# Design review: a nanobody against a Dabb family protein

The target is a Dabb family protein from Bacteroidota, possibly a single domain of it.

Target sequence: MVIFNLPYQEGSVEARTFLEDGTRILTAIPVVRNFQAFKQVSKKNDFQYGFSMVFANQDDYDIYNQHPDHVAFVQERWLKEVTDFLEIDLNRHH

Starting nanobody, numbered sequentially like the target: QVQLVETGGGLVQPGGSLRLSCTASGFIFSNSLMTWYRQAPGKQRELVAVILASLGISNYTDSVRGRFTISRDNTKNMVYLQMNSLKPEDTAVYYCNVRRLDSWGQGTQVTVSS

In silico complex, binder last:
Amino acid sequence: MVIFNLPYQEGSVEARTFLEDGTRILTAIPVVRNFQAFKQVSKKNDFQYGFSMVFANQDDYDIYNQHPDHVAFVQERWLKEVTDFLEIDLNRHH
Amino acid sequence: QVQLVETGGGLVQPGGSLRLSCTASGFIFSNSLMTWYRQAPGKQRELVAVILASLGISNYTDSVRGRFTISRDNTKNMVYLQMNSLKPEDTAVYYCNVRRLDSWGQGTQVTVSS
Repeated sequence: MVIFNLPYQEGSVEARTFLEDGTRILTAIPVVRNFQAFKQVSKKNDFQYGFSMVFANQDDYDIYNQHPDHVAFVQERWLKEVTDFLEIDLNRHH
Repeated sequence: QVQLVETGGGLVQPGGSLRLSCTASGFIFSNSLMTWYRQAPGKQRELVAVILASLGISNYTDSVRGRFTISRDNTKNMVYLQMNSLKPEDTAVYYCNVRRLDSWGQGTQVTVSS
């Protein structure tokens, strides 16, 4: 899961387009499961949005990280538009 | 407390090279977008280069692409900017930042002059 900020006004075309493009591009990567885009609503931090996804195991996460479509999304969109982020990676607790 | 300290600026002739360094503390460096900005006299501060510290994936403004290389050392919490083929228009104060900061340090002066 990643929470992040964009430089656009909330509800703008630019913000919506980023969320839609991220959803489309990242969901198409085969190892990505249950992709969701969110508004972050807690008052306890300053982040605006979130992307959530699930992987079967660590190997699939590593495939995702190195996948050409993920790398291109990071290089062409994430690095250009995201102002800050925090990644949170969780395993199920027994 | 976030702290970012830029070093490595100086006077160089056109076509020369410099390597800037940024020492970072007070945040999770490996999960950050580390950036170099520059500001020439009378101009707005502009983005030069950005790197995703975790994966080392980078991007550049068009005017420096192919000449500058951003890099990081996650074990030392450092970001670098290798500047090659320097031009007079690269003359500016260079700032390192993590994109969440509203405040700026003193930066490091780069002057490209014959």

All structures and outcomes here are computed predictions, and none comes from an experiment.

## 1. S58A

For the S58A mutation, the predicted call is weaker binding than the parent sequence. The binder's Ser58, in CDR2, hydrogen-bonds to target Gln75 through its backbone. Alanine could in principle keep that bond, but the mutant has no reliable placement on the target, so the cost of removing the hydroxyl is unexplained. The parent sequence stays.

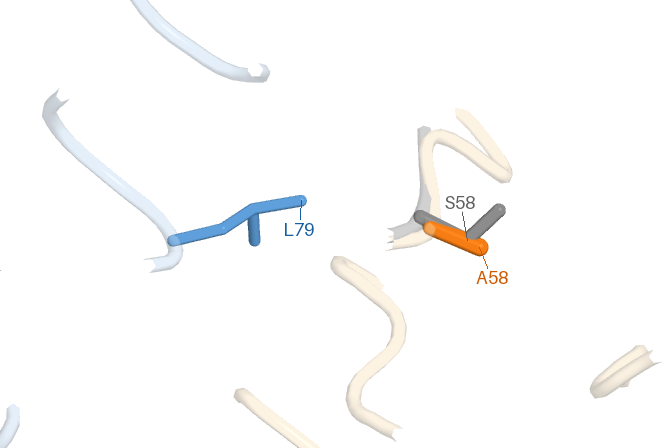
S58A beside target Leu79, with the old side chain in gray, the new one in orange and the target in blue. Dashes in these pictures mark polar contacts in a single prediction; the discussion ignores those that don't recur across predictions.

## 2. L33I and S58A

L33I with S58A is flagged as probably binding far more loosely than the parent sequence. In CDR1, Leu33 rests against the target's hydrophobic Val82 and Phe85. Isoleucine is just as nonpolar but branches closer to the backbone. The drop exceeds that of S58A alone, suggesting an added cost in this background, though the modelled complex is too uncertain to show why. Neither mutation is kept.

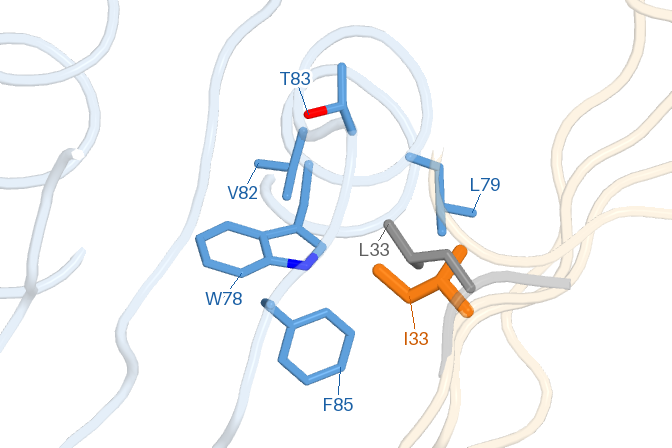
L33I overlaid on the parent's pose, with target Trp78, Leu79, Val82, Thr83 and Phe85.

## 3. L55P

The L55P mutant should, by prediction, bind less tightly than the parent sequence. Leu55 in CDR2 lies against Asn65 on a target helix. Proline shortens the side chain and constrains the backbone, either of which could disturb this contact. No dependable pose emerges to tell them apart, and Leu55 stays.

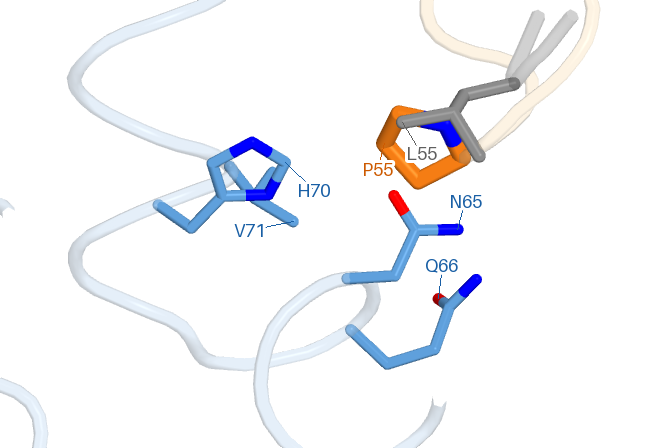
L55P near target Asn65, Gln66, His70 and Val71.

## 4. M34L and S58A

M34L with S58A appears to improve predicted binding greatly. Ala58 keeps the backbone hydrogen bond to target Gln75, while CDR1 position 34 has no lasting target contact as either methionine or leucine.

Because S58A alone fares worse, the gain points to M34L, at least alongside Ala58. This position usually faces a nanobody's core, so leucine may steady CDR1 from beneath, although the contacts do not show it. Both mutations enter the parent sequence.

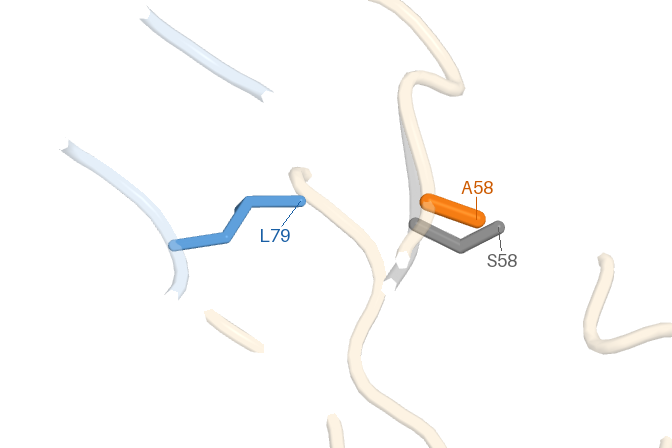
The S58A mutation of this pair, beside target Leu79.

## 5. R100Y

In the presence of R100Y, predicted binding is diminished. Arg100 in CDR3 sits against Asp84 on a target strand, and tyrosine does the same. What changes is the charge: arginine complements the aspartate and forms a salt bridge with it in the starting design, though only packing is seen in the current parent sequence. A neutral ring probably suits this acidic spot less well, and Arg100 stays.

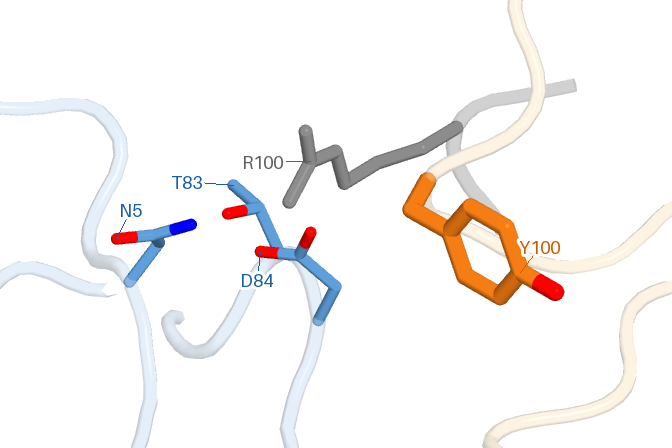
R100Y with target Asn5, Thr83 and Asp84.

## 6. R99P and R100F

The binder with R99P and R100F is predicted to fall far short of the parent sequence. Arg99 in CDR3 hydrogen-bonds to the backbone of target Leu79 and Val82 and leans on Thr83. Proline cannot donate hydrogen bonds, and phenylalanine removes the positive charge beside Asp84. The mutant cannot be placed with confidence, and either change could be responsible. Both arginines stay.

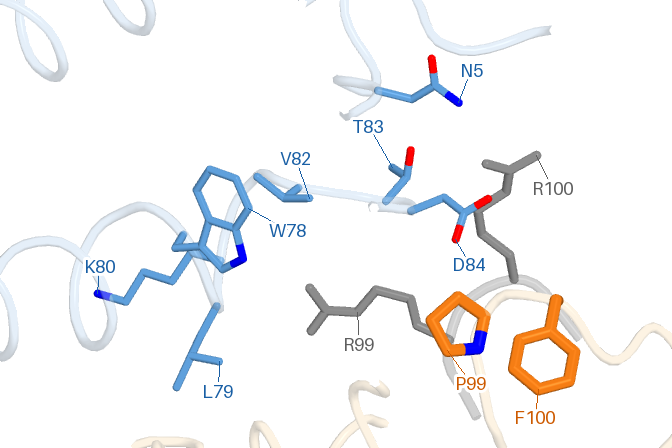
R99P and R100F overlaid on the parent's pose, near target Leu79, Val82, Thr83 and Asp84.

## 7. I28D

For I28D, the predicted call is much weaker binding than the parent sequence. Neither isoleucine nor aspartate at this CDR1 position touches the target consistently, so the contacts offer no explanation. Replacing a hydrophobic side chain with a charged one may unsettle the loop that presents Leu33. The mutation is dropped.

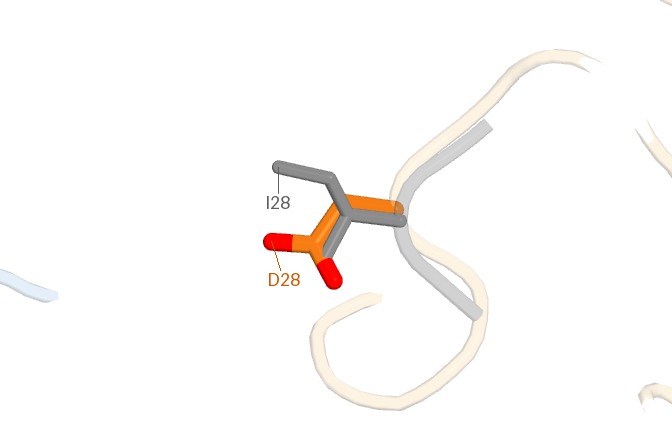
I28D, with no target residue near enough to draw.

## 8. L33I and L101N

L33I with L101N is flagged as probably binding more tightly than the parent sequence. Leu33 now reaches only target Phe85, whereas Ile33 meets both Phe85 and the helix residue Leu79, plausibly filling this hydrophobic patch better. CDR3 position 101 has no persistent target contact before or after.

The gain cannot be assigned to either mutation alone, and mutant 2 suggests that the value of Ile33 depends on the surrounding sequence. Both mutations are carried forward.

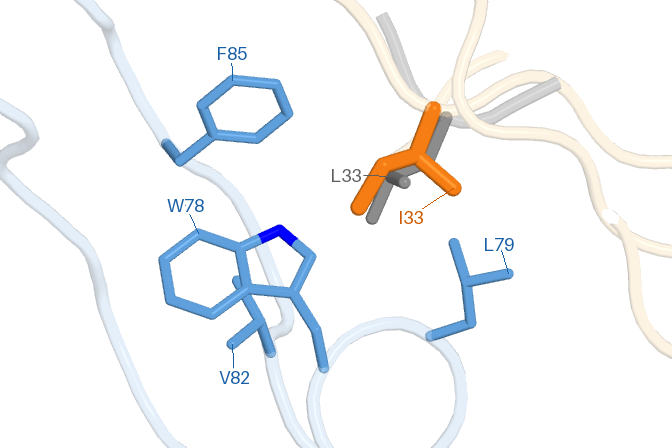
L33I among target Trp78, Leu79, Val82 and Phe85.

## 9. N31G

The N31G mutant is expected to bind more tightly than the parent sequence. Asn31 in CDR1 hydrogen-bonds to the backbone of target Glu87, while Gly31 gives up that bond and only grazes Phe85. The contacts alone would not suggest a gain. Glycine may let the loop adopt a better-fitting conformation that outweighs the lost bond. N31G joins the parent sequence.

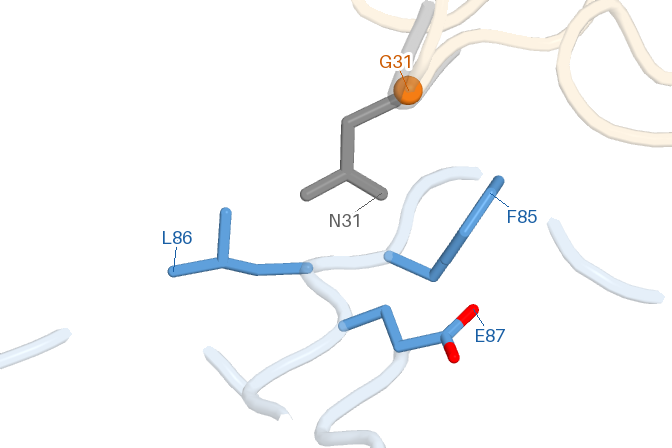
N31G near target Phe85, Leu86 and Glu87.

## 10. I57M and A58L

I57M with A58L appears to impair predicted binding severely. Ile57 in CDR2 nestles against Val71, Val74 and Gln75 on a target helix, and the backbone of Ala58 bonds to that same glutamine. Methionine is longer and more flexible than isoleucine, and leucine adds bulk next door. Either might disrupt the fit, but there is no trustworthy pose to check. The parent sequence is unchanged.

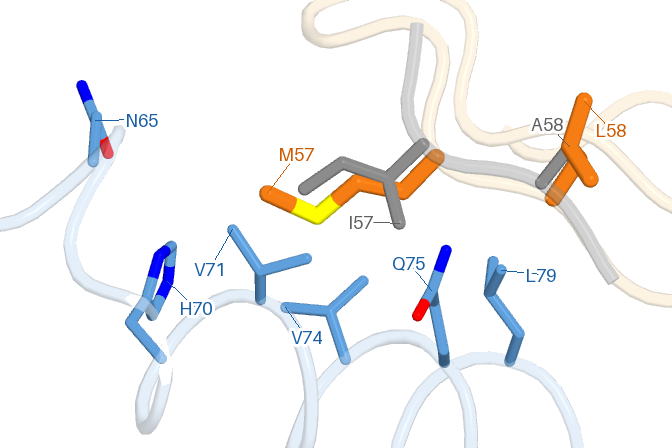
I57M and A58L near target Val71, Val74, Gln75 and Leu79.

## 11. L52F and A58V

With L52F and A58V present, predicted binding is greatly diminished. Leu52 in CDR2 contacts both the target's helical Val74 and its strand residue Phe85. A rigid aromatic ring may be too large for that space, while valine adds branching beside the backbone bond to Gln75. The mutant's position on the target is unresolved, and the two effects cannot be separated. Neither is kept.

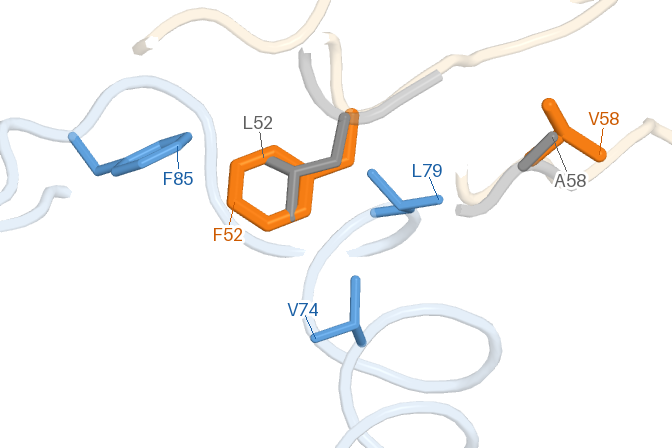
L52F and A58V with target Val74, Leu79 and Phe85.

## 12. I33S and R100Y

The binder with I33S and R100Y is predicted to underperform the parent sequence by a wide margin. Serine is small and polar, an unlikely substitute for Ile33 against target Leu79 and Phe85, and tyrosine again removes the charge by Asp84. No convincing pose is found. R100Y alone costs less in an earlier parent sequence, which hints that I33S adds to the loss. Both are discarded.

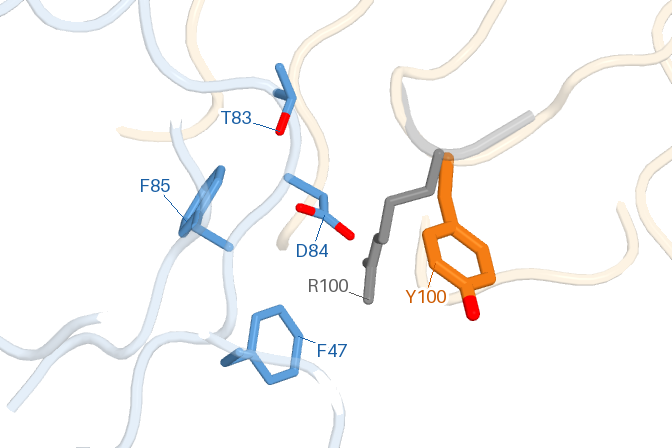
R100Y overlaid on the parent's pose, with target Phe47, Thr83, Asp84 and Phe85.

## 13. R100I

For R100I, the predicted call is weakened binding relative to the parent sequence. Isoleucine still lies against target Asp84, as arginine does. An aromatic and an aliphatic replacement have now each kept the contact and still lost ground, which supports the inference that positive charge matters here. Arg100 stays.

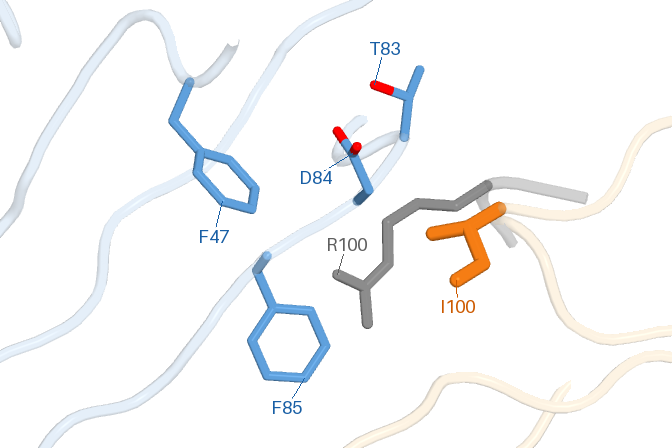
R100I with target Phe47, Thr83, Asp84 and Phe85.

## 14. G31S

G31S is flagged as probably binding more loosely than the parent sequence. Serine, like glycine, only brushes target Phe85, so the contacts do not account for the difference. With both asparagine and serine behind glycine, a backbone preference in this part of CDR1 is a reasonable guess. Gly31 stays.

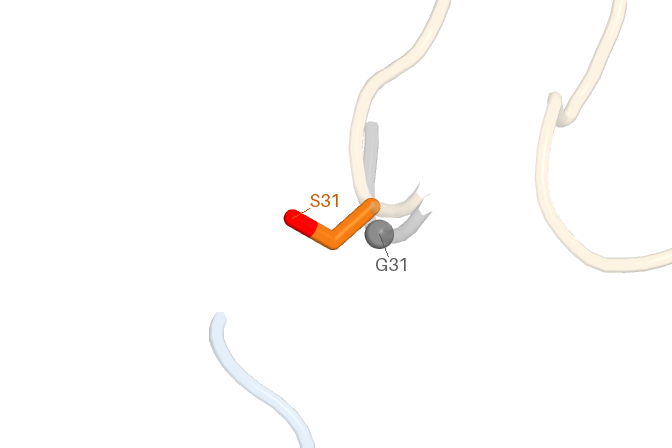
G31S, with no target residue close enough to be shown.

## 15. I33L and L55Q

The mutant with I33L and L55Q is expected to bind far less tightly than the parent sequence. Restoring leucine at position 33 keeps the contact with target Phe85 but loses Leu79. Gln55 still lies against target Asn65 and gains no hydrogen bond for its added polarity. The lost Leu79 contact mirrors mutant 8, although L55Q may share or dominate the cost. Neither mutation is kept.

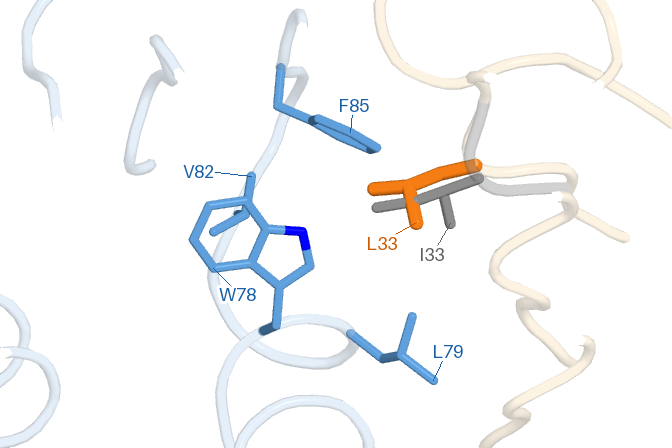
I33L among target Trp78, Leu79, Val82 and Phe85.

## 16. A58I and N59S

A58I with N59S appears to weaken predicted binding sharply. Ile58 retains the backbone bond to target Gln75. Asn59, however, hydrogen-bonds to the backbone of Gln75, and the shorter Ser59 makes only glancing contact with Gln75 and Leu79. The binder's Leu52 also loses touch with target Val74, suggesting that CDR2 shifts on the helix. Either mutation could drive this, and the parent sequence stands.

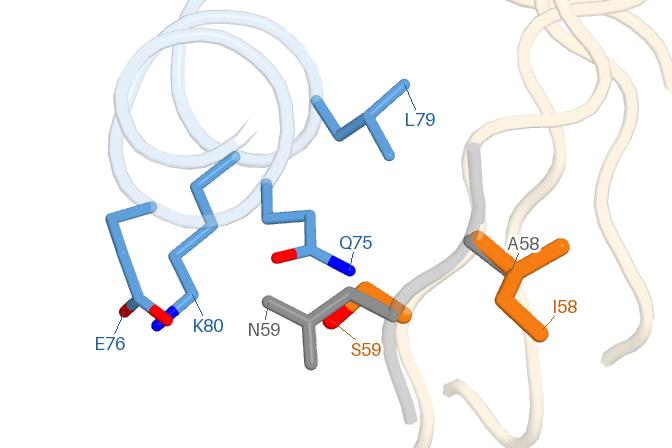
A58I and N59S near target Gln75, Glu76, Leu79 and Lys80.

## The best design

Mutant 9 is the best overall, carrying N31G, L33I, M34L, S58A and L101N. It is predicted to bind far better than the starting nanobody, and its interface is modelled with confidence.

Final sequence: QVQLVETGGGLVQPGGSLRLSCTASGFIFSGSILTWYRQAPGKQRELVAVILASLGIANYTDSVRGRFTISRDNTKNMVYLQMNSLKPEDTAVYYCNVRRNDSWGQGTQVTVSS

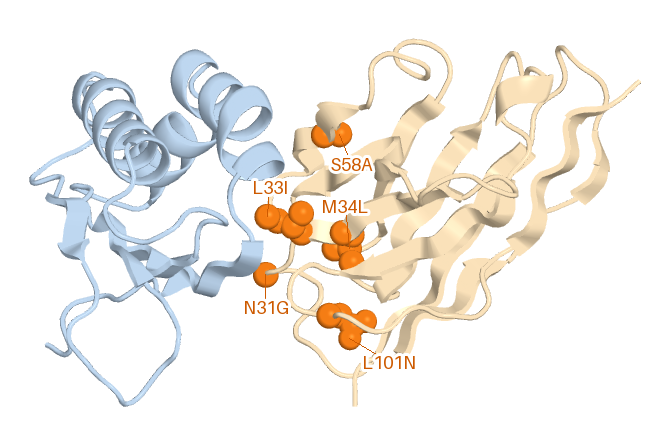
The final complex, with the target in pale blue, the binder in pale orange and the side chains that differ from the start as orange spheres.

## What this target wants from a binder

The predictions favor aliphatic side chains over the target's hydrophobic helix and strand surface. On the binder, Ile33 covers Leu79 and Phe85, Val50 meets Leu79, Leu52 spans Val74 and Phe85, Ile57 lies along Val71, Val74 and Gln75, and Leu55 reaches Asn65.

The favored polar contacts rely heavily on backbone atoms. The binder's Ala58 backbone and Asn59 engage target Gln75, and Arg99 bonds to the backbone of target Leu79 and Val82. Arg100, with its positive charge, is preferred beside target Asp84. At the edge of the interface and beyond, the models favor Gly31, Ile28 and Leu34, probably for their effect on CDR1, while Asn101 is supported only together with Ile33.

The predictions argue most directly against aspartate at binder position 28, asparagine or serine at 31, proline at 55, and tyrosine or isoleucine at 100. Larger residues at 58, along with Ser33, Phe52, Gln55, Met57, Ser59, Pro99 and Phe100, also fare poorly, but each is tested only in a pair, so its own cost remains uncertain.